The target is an archaeal MoaD/ThiS family protein, with the sequence: MTMRVTIVHGGENILHDCEEGLTIREILDMIEIHPSTVLAVHDGVIVPHDSQLNGDVTLELITVSSGG

The starting design, an 83-residue minibinder, has the sequence: SQRAVTRRIINLLRKYLEEAKNASPEEIDEVFERFINDIIRIARENGKLPEPPPLPAGVETPEELMDALFNVFEEMVRKYLSQ

Predicted structure:
Amino acid sequence: MTMRVTIVHGGENILHDCEEGLTIREILDMIEIHPSTVLAVHDGVIVPHDSQLNGDVTLELITVSSGG
Amino acid sequence: SQRAVTRRIINLLRKYLEEAKNASPEEIDEVFERFINDIIRIARENGKLPEPPPLPAGVETPEELMDALFNVFEEMVRKYLSQ
Repeated sequence: MTMRVTIVHGGENILHDCEEGLTIREILDMIEIHPSTVLAVHDGVIVPHDSQLNGDVTLELITVSSGG
Repeated sequence: SQRAVTRRIINLLRKYLEEAKNASPEEIDEVFERFINDIIRIARENGKLPEPPPLPAGVETPEELMDALFNVFEEMVRKYLSQ
């Protein structure tokens, strides 16, 4: 099953179609964002990078270290 | 509120990553300990009974300290601060 992960980062939206069950870390690797520089937020709650995504979702990425 | 807690812990991580970037070798353990104490305090304020993680072995550079802070942060969030 595929899912669409919409990534909101720095005022841009990235649409990423991928397999269900991937972790946020795996998705960050695929779009070449260093996991140590960002946090993922869903509905105002931090979602750890080891969390699996199992359907369409919008994640906000918040830069937390000097990769600005 | 949940939103205020989220903002507070994000700001906490930003603060300590900046401190880690500028830490001298003798400051590394102290920076890590202060970060742990602060995040434990937030978890307790949210009704959790967190256990402090051990200090990481072999952290000698600012870059290694930043990685350690991030990893512990995500572990603590997963265990105690996510809904």

All structures and binding outcomes here are computed predictions, not measurements.

Val77, in the binder's third helix, rests against Ile46 in a target loop. Does the V77M variant bind more tightly or more loosely than the starting design?

More loosely, by prediction, so the starting design remains the current lead. The variant has no reliable modelled pose, which leaves its contacts unknown. Methionine is longer than valine and may fit less well beside the target's Ile46, but one substitution cannot show that length is the cause.

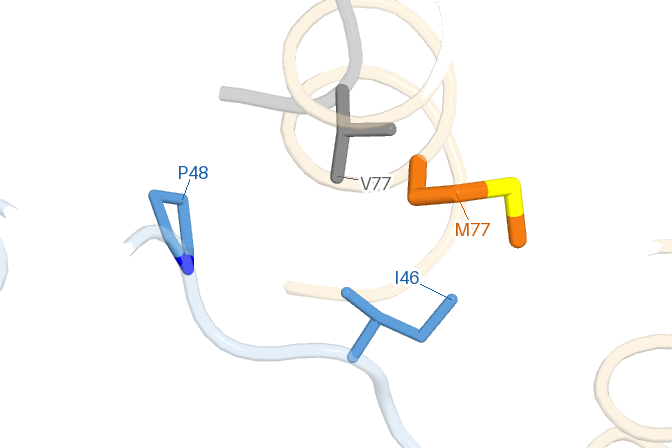
V77M beside target Ile46 and Pro48, with the old side chain in gray, the new one in orange and the target's residues in blue. The close-ups each come from a single predicted structure, whose polar contacts are dashed; the text follows the consensus of the predictions, so the two can differ.

The binder's Met66, also in the third helix, only grazes the target's Ser65. What is the predicted binding consequence of M66V?

None. The change is not kept. Although the variant cannot be placed on the target with confidence, the methionine makes so little contact that there is probably little to lose by shortening it.

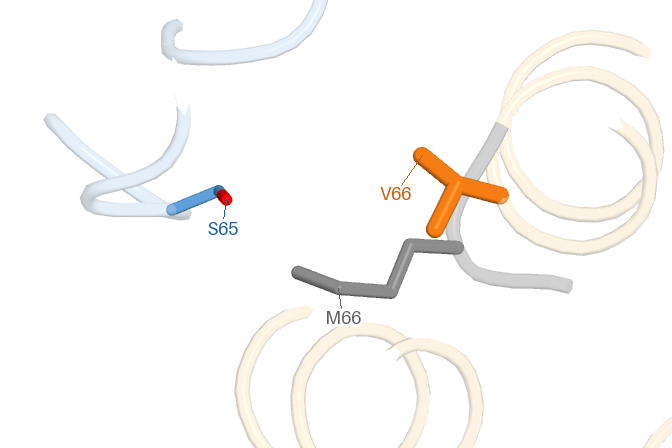
M66V near the target's Ser65.

Leu17, in the binder's first helix, lies against the target's Val64. Is the binder improved by L17P?

It appears not; predicted binding worsens, and Leu17 stays. No dependable pose emerges, but general chemistry suggests a reason. Proline lacks the backbone hydrogen that a helix uses for hydrogen bonding, so it could distort the helix while also giving up leucine's nonpolar contact.

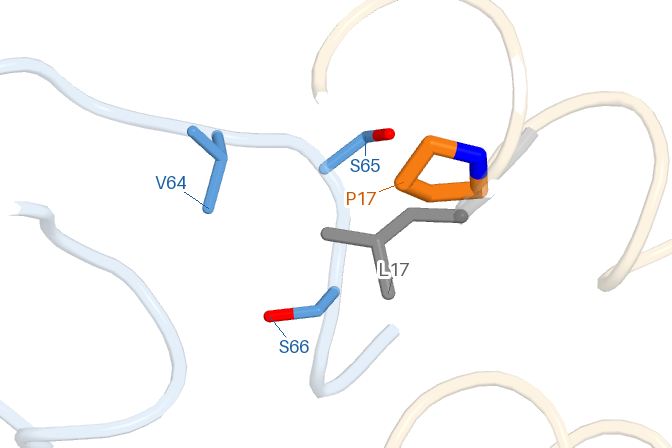
L17P with target Val64, Ser65 and Ser66.

Arg78, late in the binder's third helix, leans on the target's Pro48. Up, down or flat: where does binding go after R78Y?

Flat, as computed, and the current lead keeps its arginine. The tyrosine's contacts are uncertain. An aromatic ring and the hydrocarbon stem of arginine can both lie against a proline, so one may simply stand in for the other.

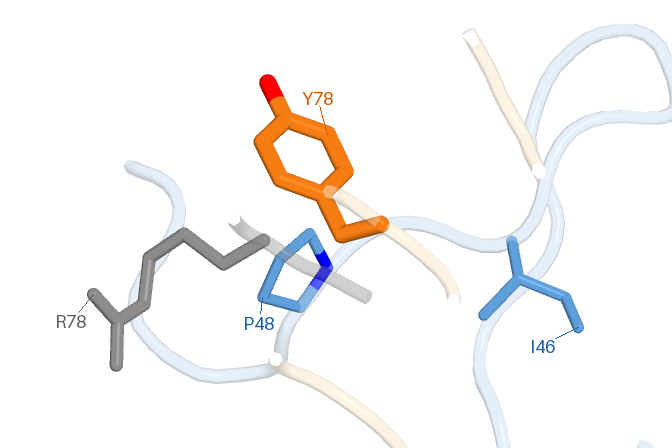
R78Y with target Ile46 and Pro48.

The binder's Ile10 touches target Ile46 and Ile62, while its Phe73 touches target Leu39 and Ile46. Is I10Y/F73S neutral as far as binding goes?

No, it is predicted to be detrimental, and neither change is kept. There is no trustworthy pose to inspect. Tyrosine might crowd this nonpolar patch and the small, polar serine might leave part of it uncovered, but the trial cannot separate the two effects.

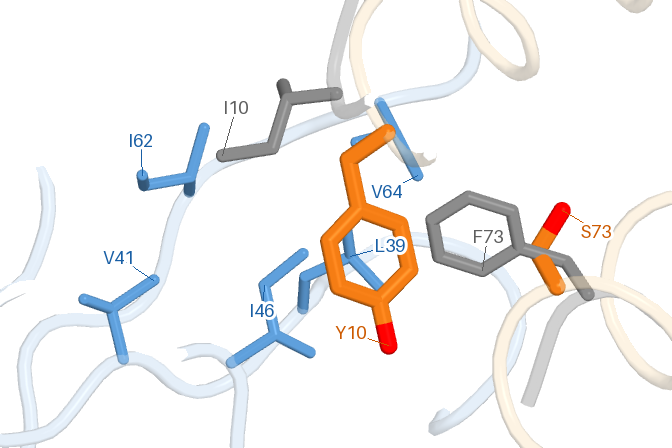
I10Y/F73S laid onto the earlier design's pose, with target Leu39, Val41, Ile46, Ile62 and Val64.

The binder's Ile10, in contact with target Ile46 and Ile62, now changes alone. What is the binding verdict on I10V?

Indifferent: no real change is predicted, and Ile10 stays. The model does not settle on a pose. Valine is one carbon smaller than isoleucine but is likewise nonpolar and branched next to the backbone, which may be enough for this site.

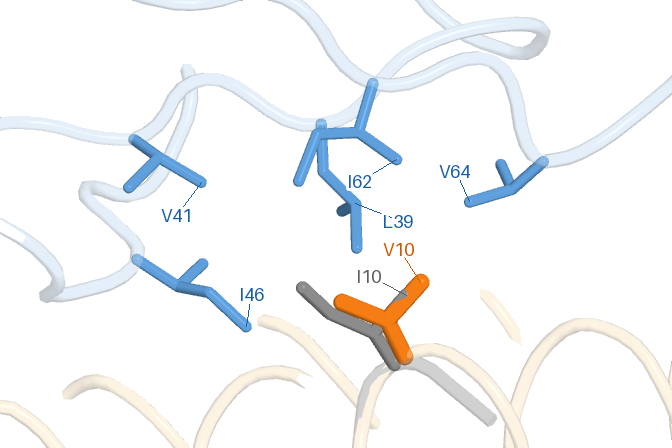
I10V among target Leu39, Val41, Ile46, Ile62 and Val64.

In the binder's third helix, Phe73 covers target Leu39 and Ile46. Its neighbor Glu74 lies against target Pro48 and His49 and hydrogen-bonds to both the backbone and the side chain of that histidine. Does F73L/E74M bind more tightly or more loosely than the current lead?

Far more tightly, by prediction, and the variant becomes the current lead. The binder's Leu73 touches only target Leu39, and its Met74 only target Pro48. The hydrogen bonds to the histidine are gone, and the binder's Ile10 no longer reaches target Ile46. These lost contacts do not explain a gain. One possibility is that removing water from a charged glutamate costs more than its hydrogen bonds repay, but neither change can be credited alone.

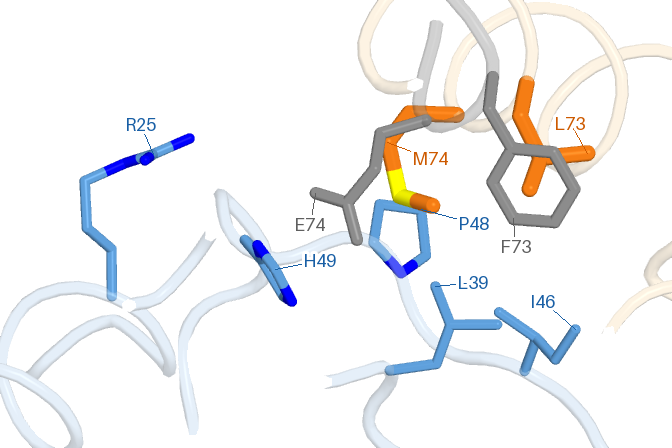
F73L/E74M with target Arg25, Leu39, Ile46, Pro48 and His49.

In the binder's first helix, Arg14 hydrogen-bonds to the backbone of target Thr63 and lies along target Val64. The binder's Lys21 hydrogen-bonds to target Ser66. What is the predicted binding consequence of R14G/K21H?

Decline. It is a large one, and both changes are dropped. The binder's Gly14 merely brushes target Ser65, and its His21 makes no lasting contact. Both positions thus lose their hydrogen bonds, and glycine may also loosen the helix, though the share due to each change is unknown.

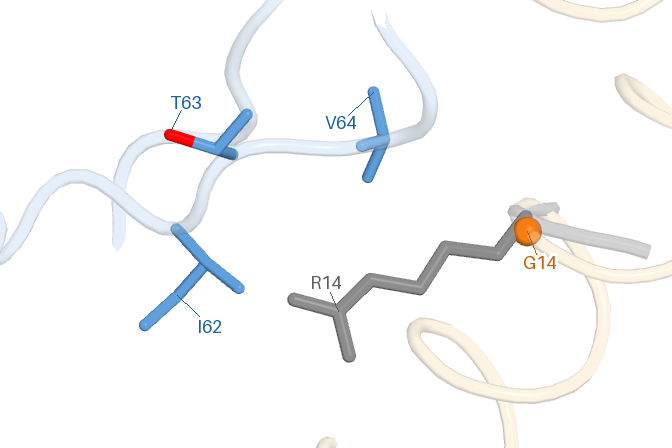
R14G with target Ile62, Thr63 and Val64.

In the current lead, Ile10 sits against Ile62 in a target strand, and Lys21 bonds to target Ser66. Is the binder improved by I10L/K21H?

It appears not; predicted binding worsens sharply, and the current lead stands. No reliable pose is available. Leucine branches differently from isoleucine and could fit poorly, while histidine could be too short to replace lysine. K21H appears in both this trial and the preceding one, which makes it a suspect, but neither trial isolates it.

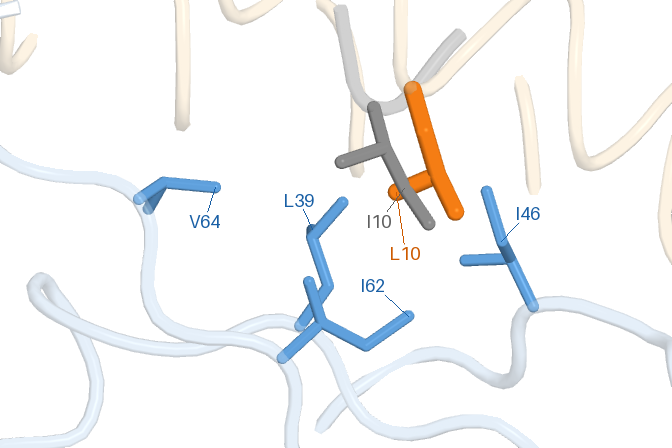
I10L with target Leu39, Ile46, Ile62 and Val64.

Ile9, in the binder's first helix, presses against the target's Ile46. Up, down or flat: where does binding go after I9R?

Down, and far down, in the prediction, so the change is discarded. The variant cannot be positioned with any certainty. The likely difficulty is that a long, charged side chain now faces an isoleucine, which offers nothing to pair with the charge.

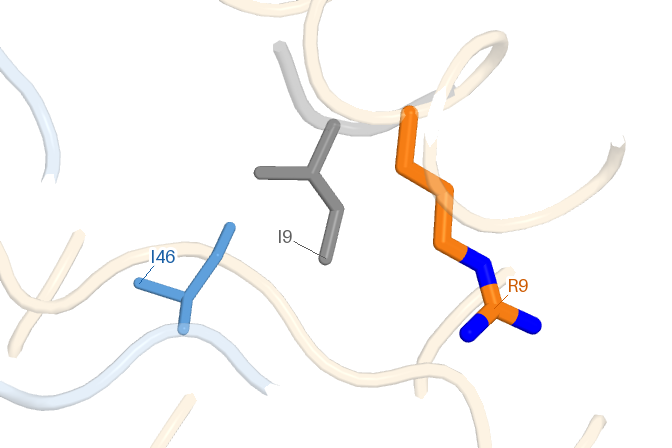
I9R laid onto the earlier design's pose, beside target Ile46.

The binder's Met74 touches only Pro48 on the target. Is M74F neutral as far as binding goes?

No, it is predicted to be highly beneficial, and Phe74 joins the current lead. The ring keeps the contact with target Pro48 and also reaches target Leu39 and His49. Elsewhere, the binder's Thr6 gains a contact with target Gly44, and its Lys21 a hydrogen bond to target Ser65. A broad, rigid ring probably fills the space between the target's strand and loop better than a slender, flexible methionine does.

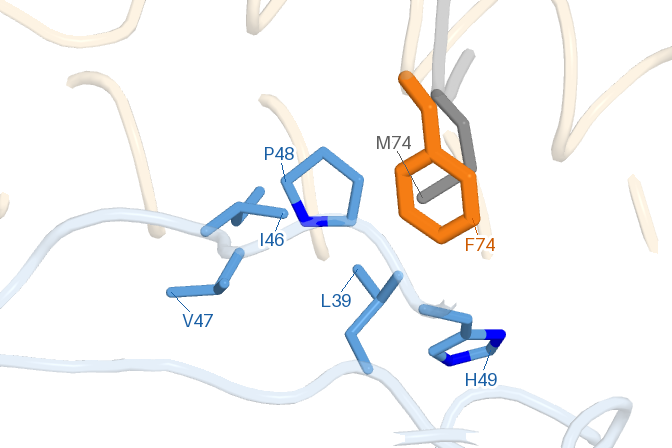
M74F with target Leu39, Ile46, Val47, Pro48 and His49.

The binder's Arg14 still bonds to the backbone of target Thr63 and touches target Val64, while its Lys21 now bonds to target Ser65. What is the binding verdict on R14W/K21L?

Unfavorable: much weaker binding is predicted, and neither change is kept. The new contacts cannot be read with confidence. Exposed backbone and serine side chains plausibly suit long, flexible hydrogen-bond donors better than bulky, largely nonpolar groups, although either change could account for most of the loss.

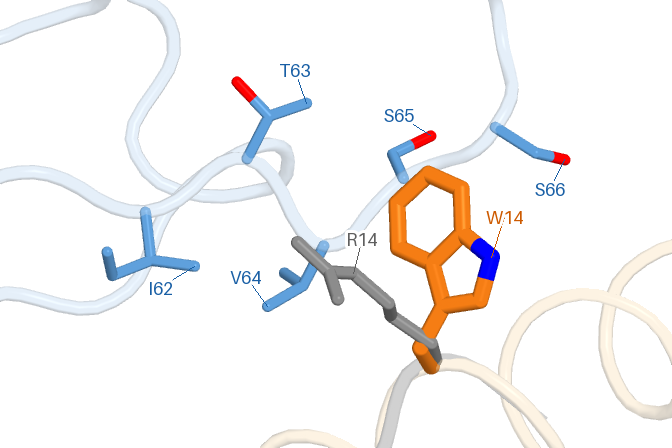
R14W laid onto the earlier design's pose, with target Ile62, Thr63, Val64, Ser65 and Ser66.

Phe70, in the binder's third helix, contacts target Ser36, Leu39 and His49, and the binder's Arg14 holds target Thr63 and Val64. Does R14N/F70N bind more tightly or more loosely than the current lead?

Far more loosely, by prediction, so the current lead is unchanged. The variant yields no convincing pose. Asparagine can donate hydrogen bonds, but it lacks both the reach of arginine and the wide nonpolar face of phenylalanine. Either shortfall, or both, could be responsible.

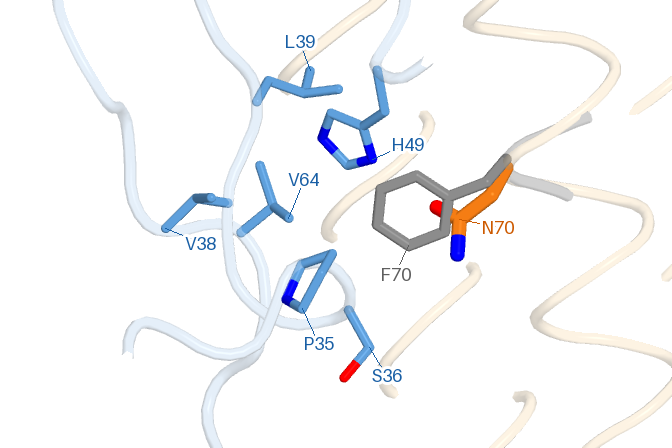
F70N laid onto the earlier design's pose, with target Pro35, Ser36, Val38, Leu39, His49 and Val64.

The binder's Lys21 hydrogen-bonds to Ser65 in the target's C-terminal tail. What is the predicted binding consequence of K21R?

None. The current lead keeps lysine. The binder's Arg21 only skims target Ser65 and Ser66, so the hydrogen bond disappears at no evident cost. That particular bond therefore seems dispensable, at least when the side chain remains long and positively charged.

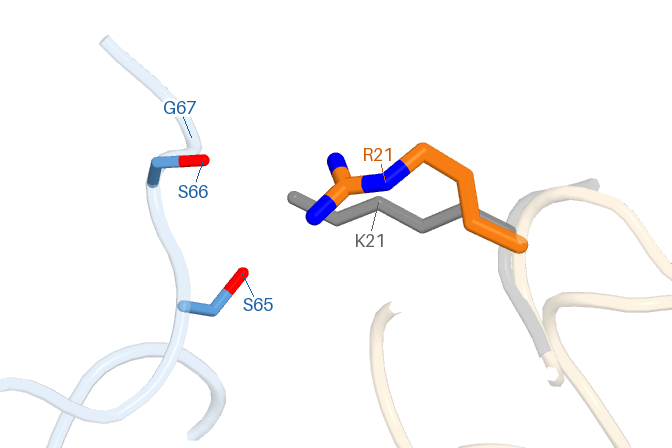
K21R with target Ser65, Ser66 and Gly67.

Val77 of the current lead still rests on the target's Ile46. Is the binder improved by V77E?

It appears not; predicted binding hardly changes, and Val77 stays. The binder's Glu77 keeps the contact with target Ile46, perhaps using its hydrocarbon stem while the charge points toward water. Since this longer side chain is tolerated, length alone is a poor explanation for the V77M result, although that trial starts from a different design.

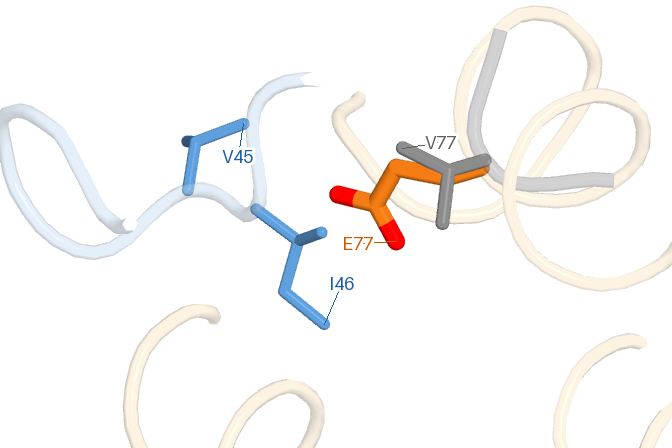
V77E with target Val45 and Ile46.

The binder's Ile9 meets the same target residue, Ile46, from the first helix. Up, down or flat: where does binding go after I9L?

Up, as computed, and Leu9 is carried into the current lead. It still touches target Ile46, and the binder's Phe74 now reaches that residue too. Moving the side chain's branch outward may let the two helices close more snugly around it. Leucine also favors helices more than isoleucine does, which could contribute.

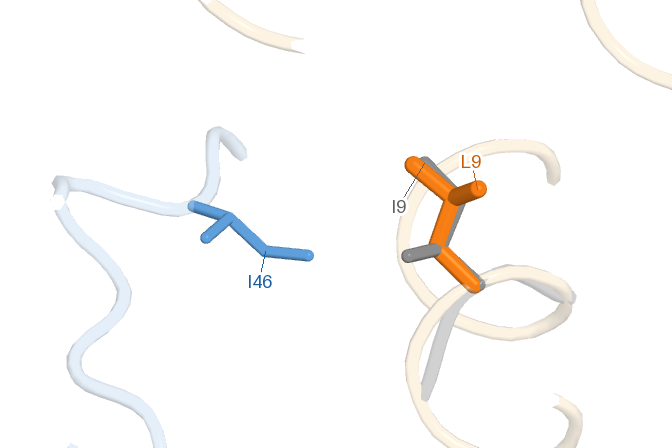
I9L beside target Ile46.

In the current lead, Phe70 spans target Ser36, Leu39, His49 and Val64. Is F70V neutral as far as binding goes?

No, it is predicted to be severely detrimental, and Phe70 stays. Valine makes no sustained contact with the target, and the binder's Leu73 loses its hold on target Leu39. A salt bridge appears between the binder's Arg3 and the target's Glu60 but does not make up the difference. Being nonpolar is apparently not enough here: the side chain seems to need the size to bridge several parts of the target.

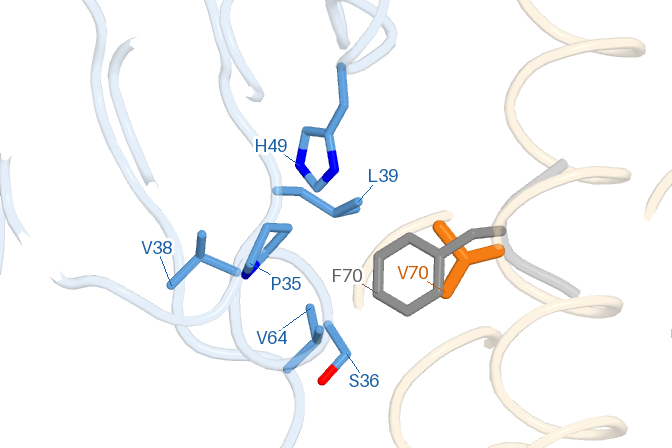
F70V with target Pro35, Ser36, Val38, Leu39, His49 and Val64.

The binder's Phe74 nestles among target Leu39, Ile46, Pro48 and His49. What is the binding verdict on F74E, which restores the starting residue?

Unfavorable: much weaker binding is expected, and Phe74 is retained. Glutamate touches target Pro48 and His49 and hydrogen-bonds to the histidine's backbone, but it does not contact target Leu39 or Ile46. The binder's Phe70 picks up target Val38. Because this is a single change, it supports the inference that nonpolar coverage at binder position 74 is worth more than a hydrogen bond from a charged group.

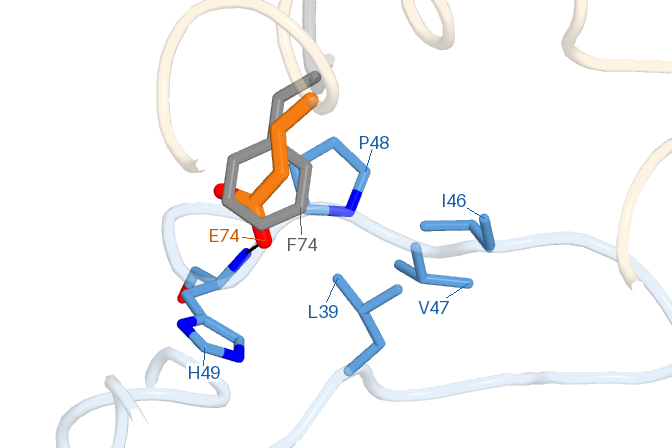
F74E with target Leu39, Ile46, Val47, Pro48 and His49.

Gln2, at the beginning of the binder's first helix, lies against the target's Val45. Does Q2S bind more tightly or more loosely than the current lead?

Neither; it is predicted to bind about as well, and Gln2 stays. Serine makes only glancing contact with target Asp43, Gly44 and Val45. The glutamine's contact at this end of the helix probably contributes little.

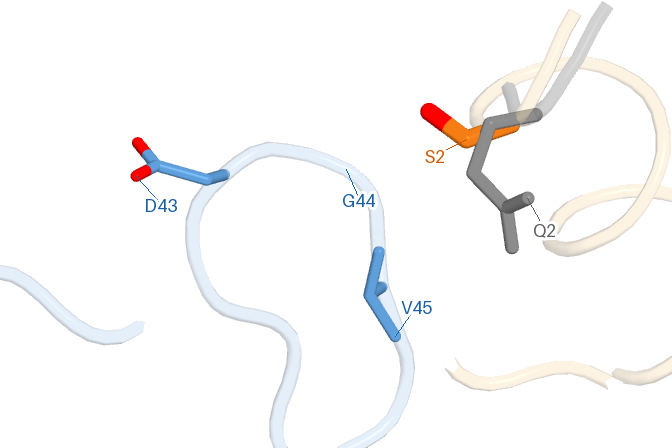
Q2S with target Asp43, Gly44 and Val45.

The best design overall carries I9L/F73L/E74F. It is predicted to bind far better than the starting design, and its interface is modelled with confidence. Its sequence is: SQRAVTRRLINLLRKYLEEAKNASPEEIDEVFERFINDIIRIARENGKLPEPPPLPAGVETPEELMDALFNVLFEMVRKYLSQ

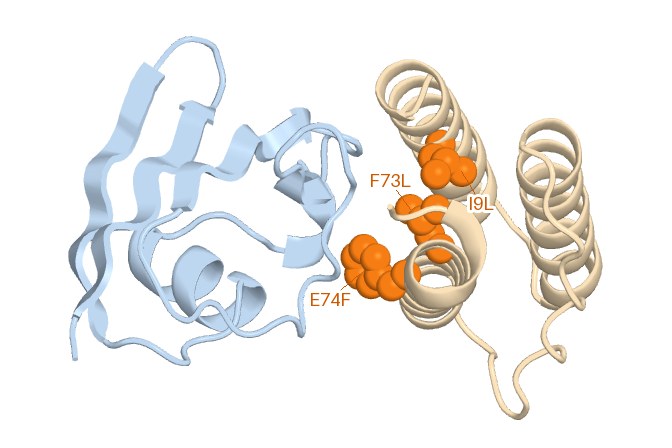
The whole final complex, with the target in pale blue, the binder in pale orange and the side chains changed by I9L/F73L/E74F as orange spheres.

The predictions favor a binder whose first and third helices cover the nonpolar surface formed by the target's Leu39, Ile46, Pro48, Ile62 and Val64. The clearest preferences are for large aromatic side chains at binder positions 70 and 74: phenylalanine far outperforms valine at the former, and both methionine and glutamate at the latter. Binder position 9 favors an aliphatic side chain against target Ile46, with leucine ahead of isoleucine. The binder's Ile10, Leu13, Leu17, Leu73 and Val77 complete the nonpolar face, although Leu13 is never varied and Leu73 is never tested alone.

Around that face, the favored design hydrogen-bonds to the target's backbone, from binder Thr6 to target Gly44 and from binder Arg14 to target Thr63. The binder's Lys21 bonds to target Ser65 and Ser66, and its Arg78 forms a salt bridge with target Asp50. Long, positively charged side chains look safest at binder positions 14 and 21, though the evidence against other residues comes only from paired changes. The binder tolerates Q2S, I10V, K21R, M66V, V77E and R78Y in the designs where they are tried, with no predicted gain.

The predictions argue against a small side chain at binder position 70, arginine at 9, glutamate at 74, proline at 17 and methionine at 77. They also argue against giving up broad contact with this target's nonpolar surface in exchange for a hydrogen bond or a salt bridge.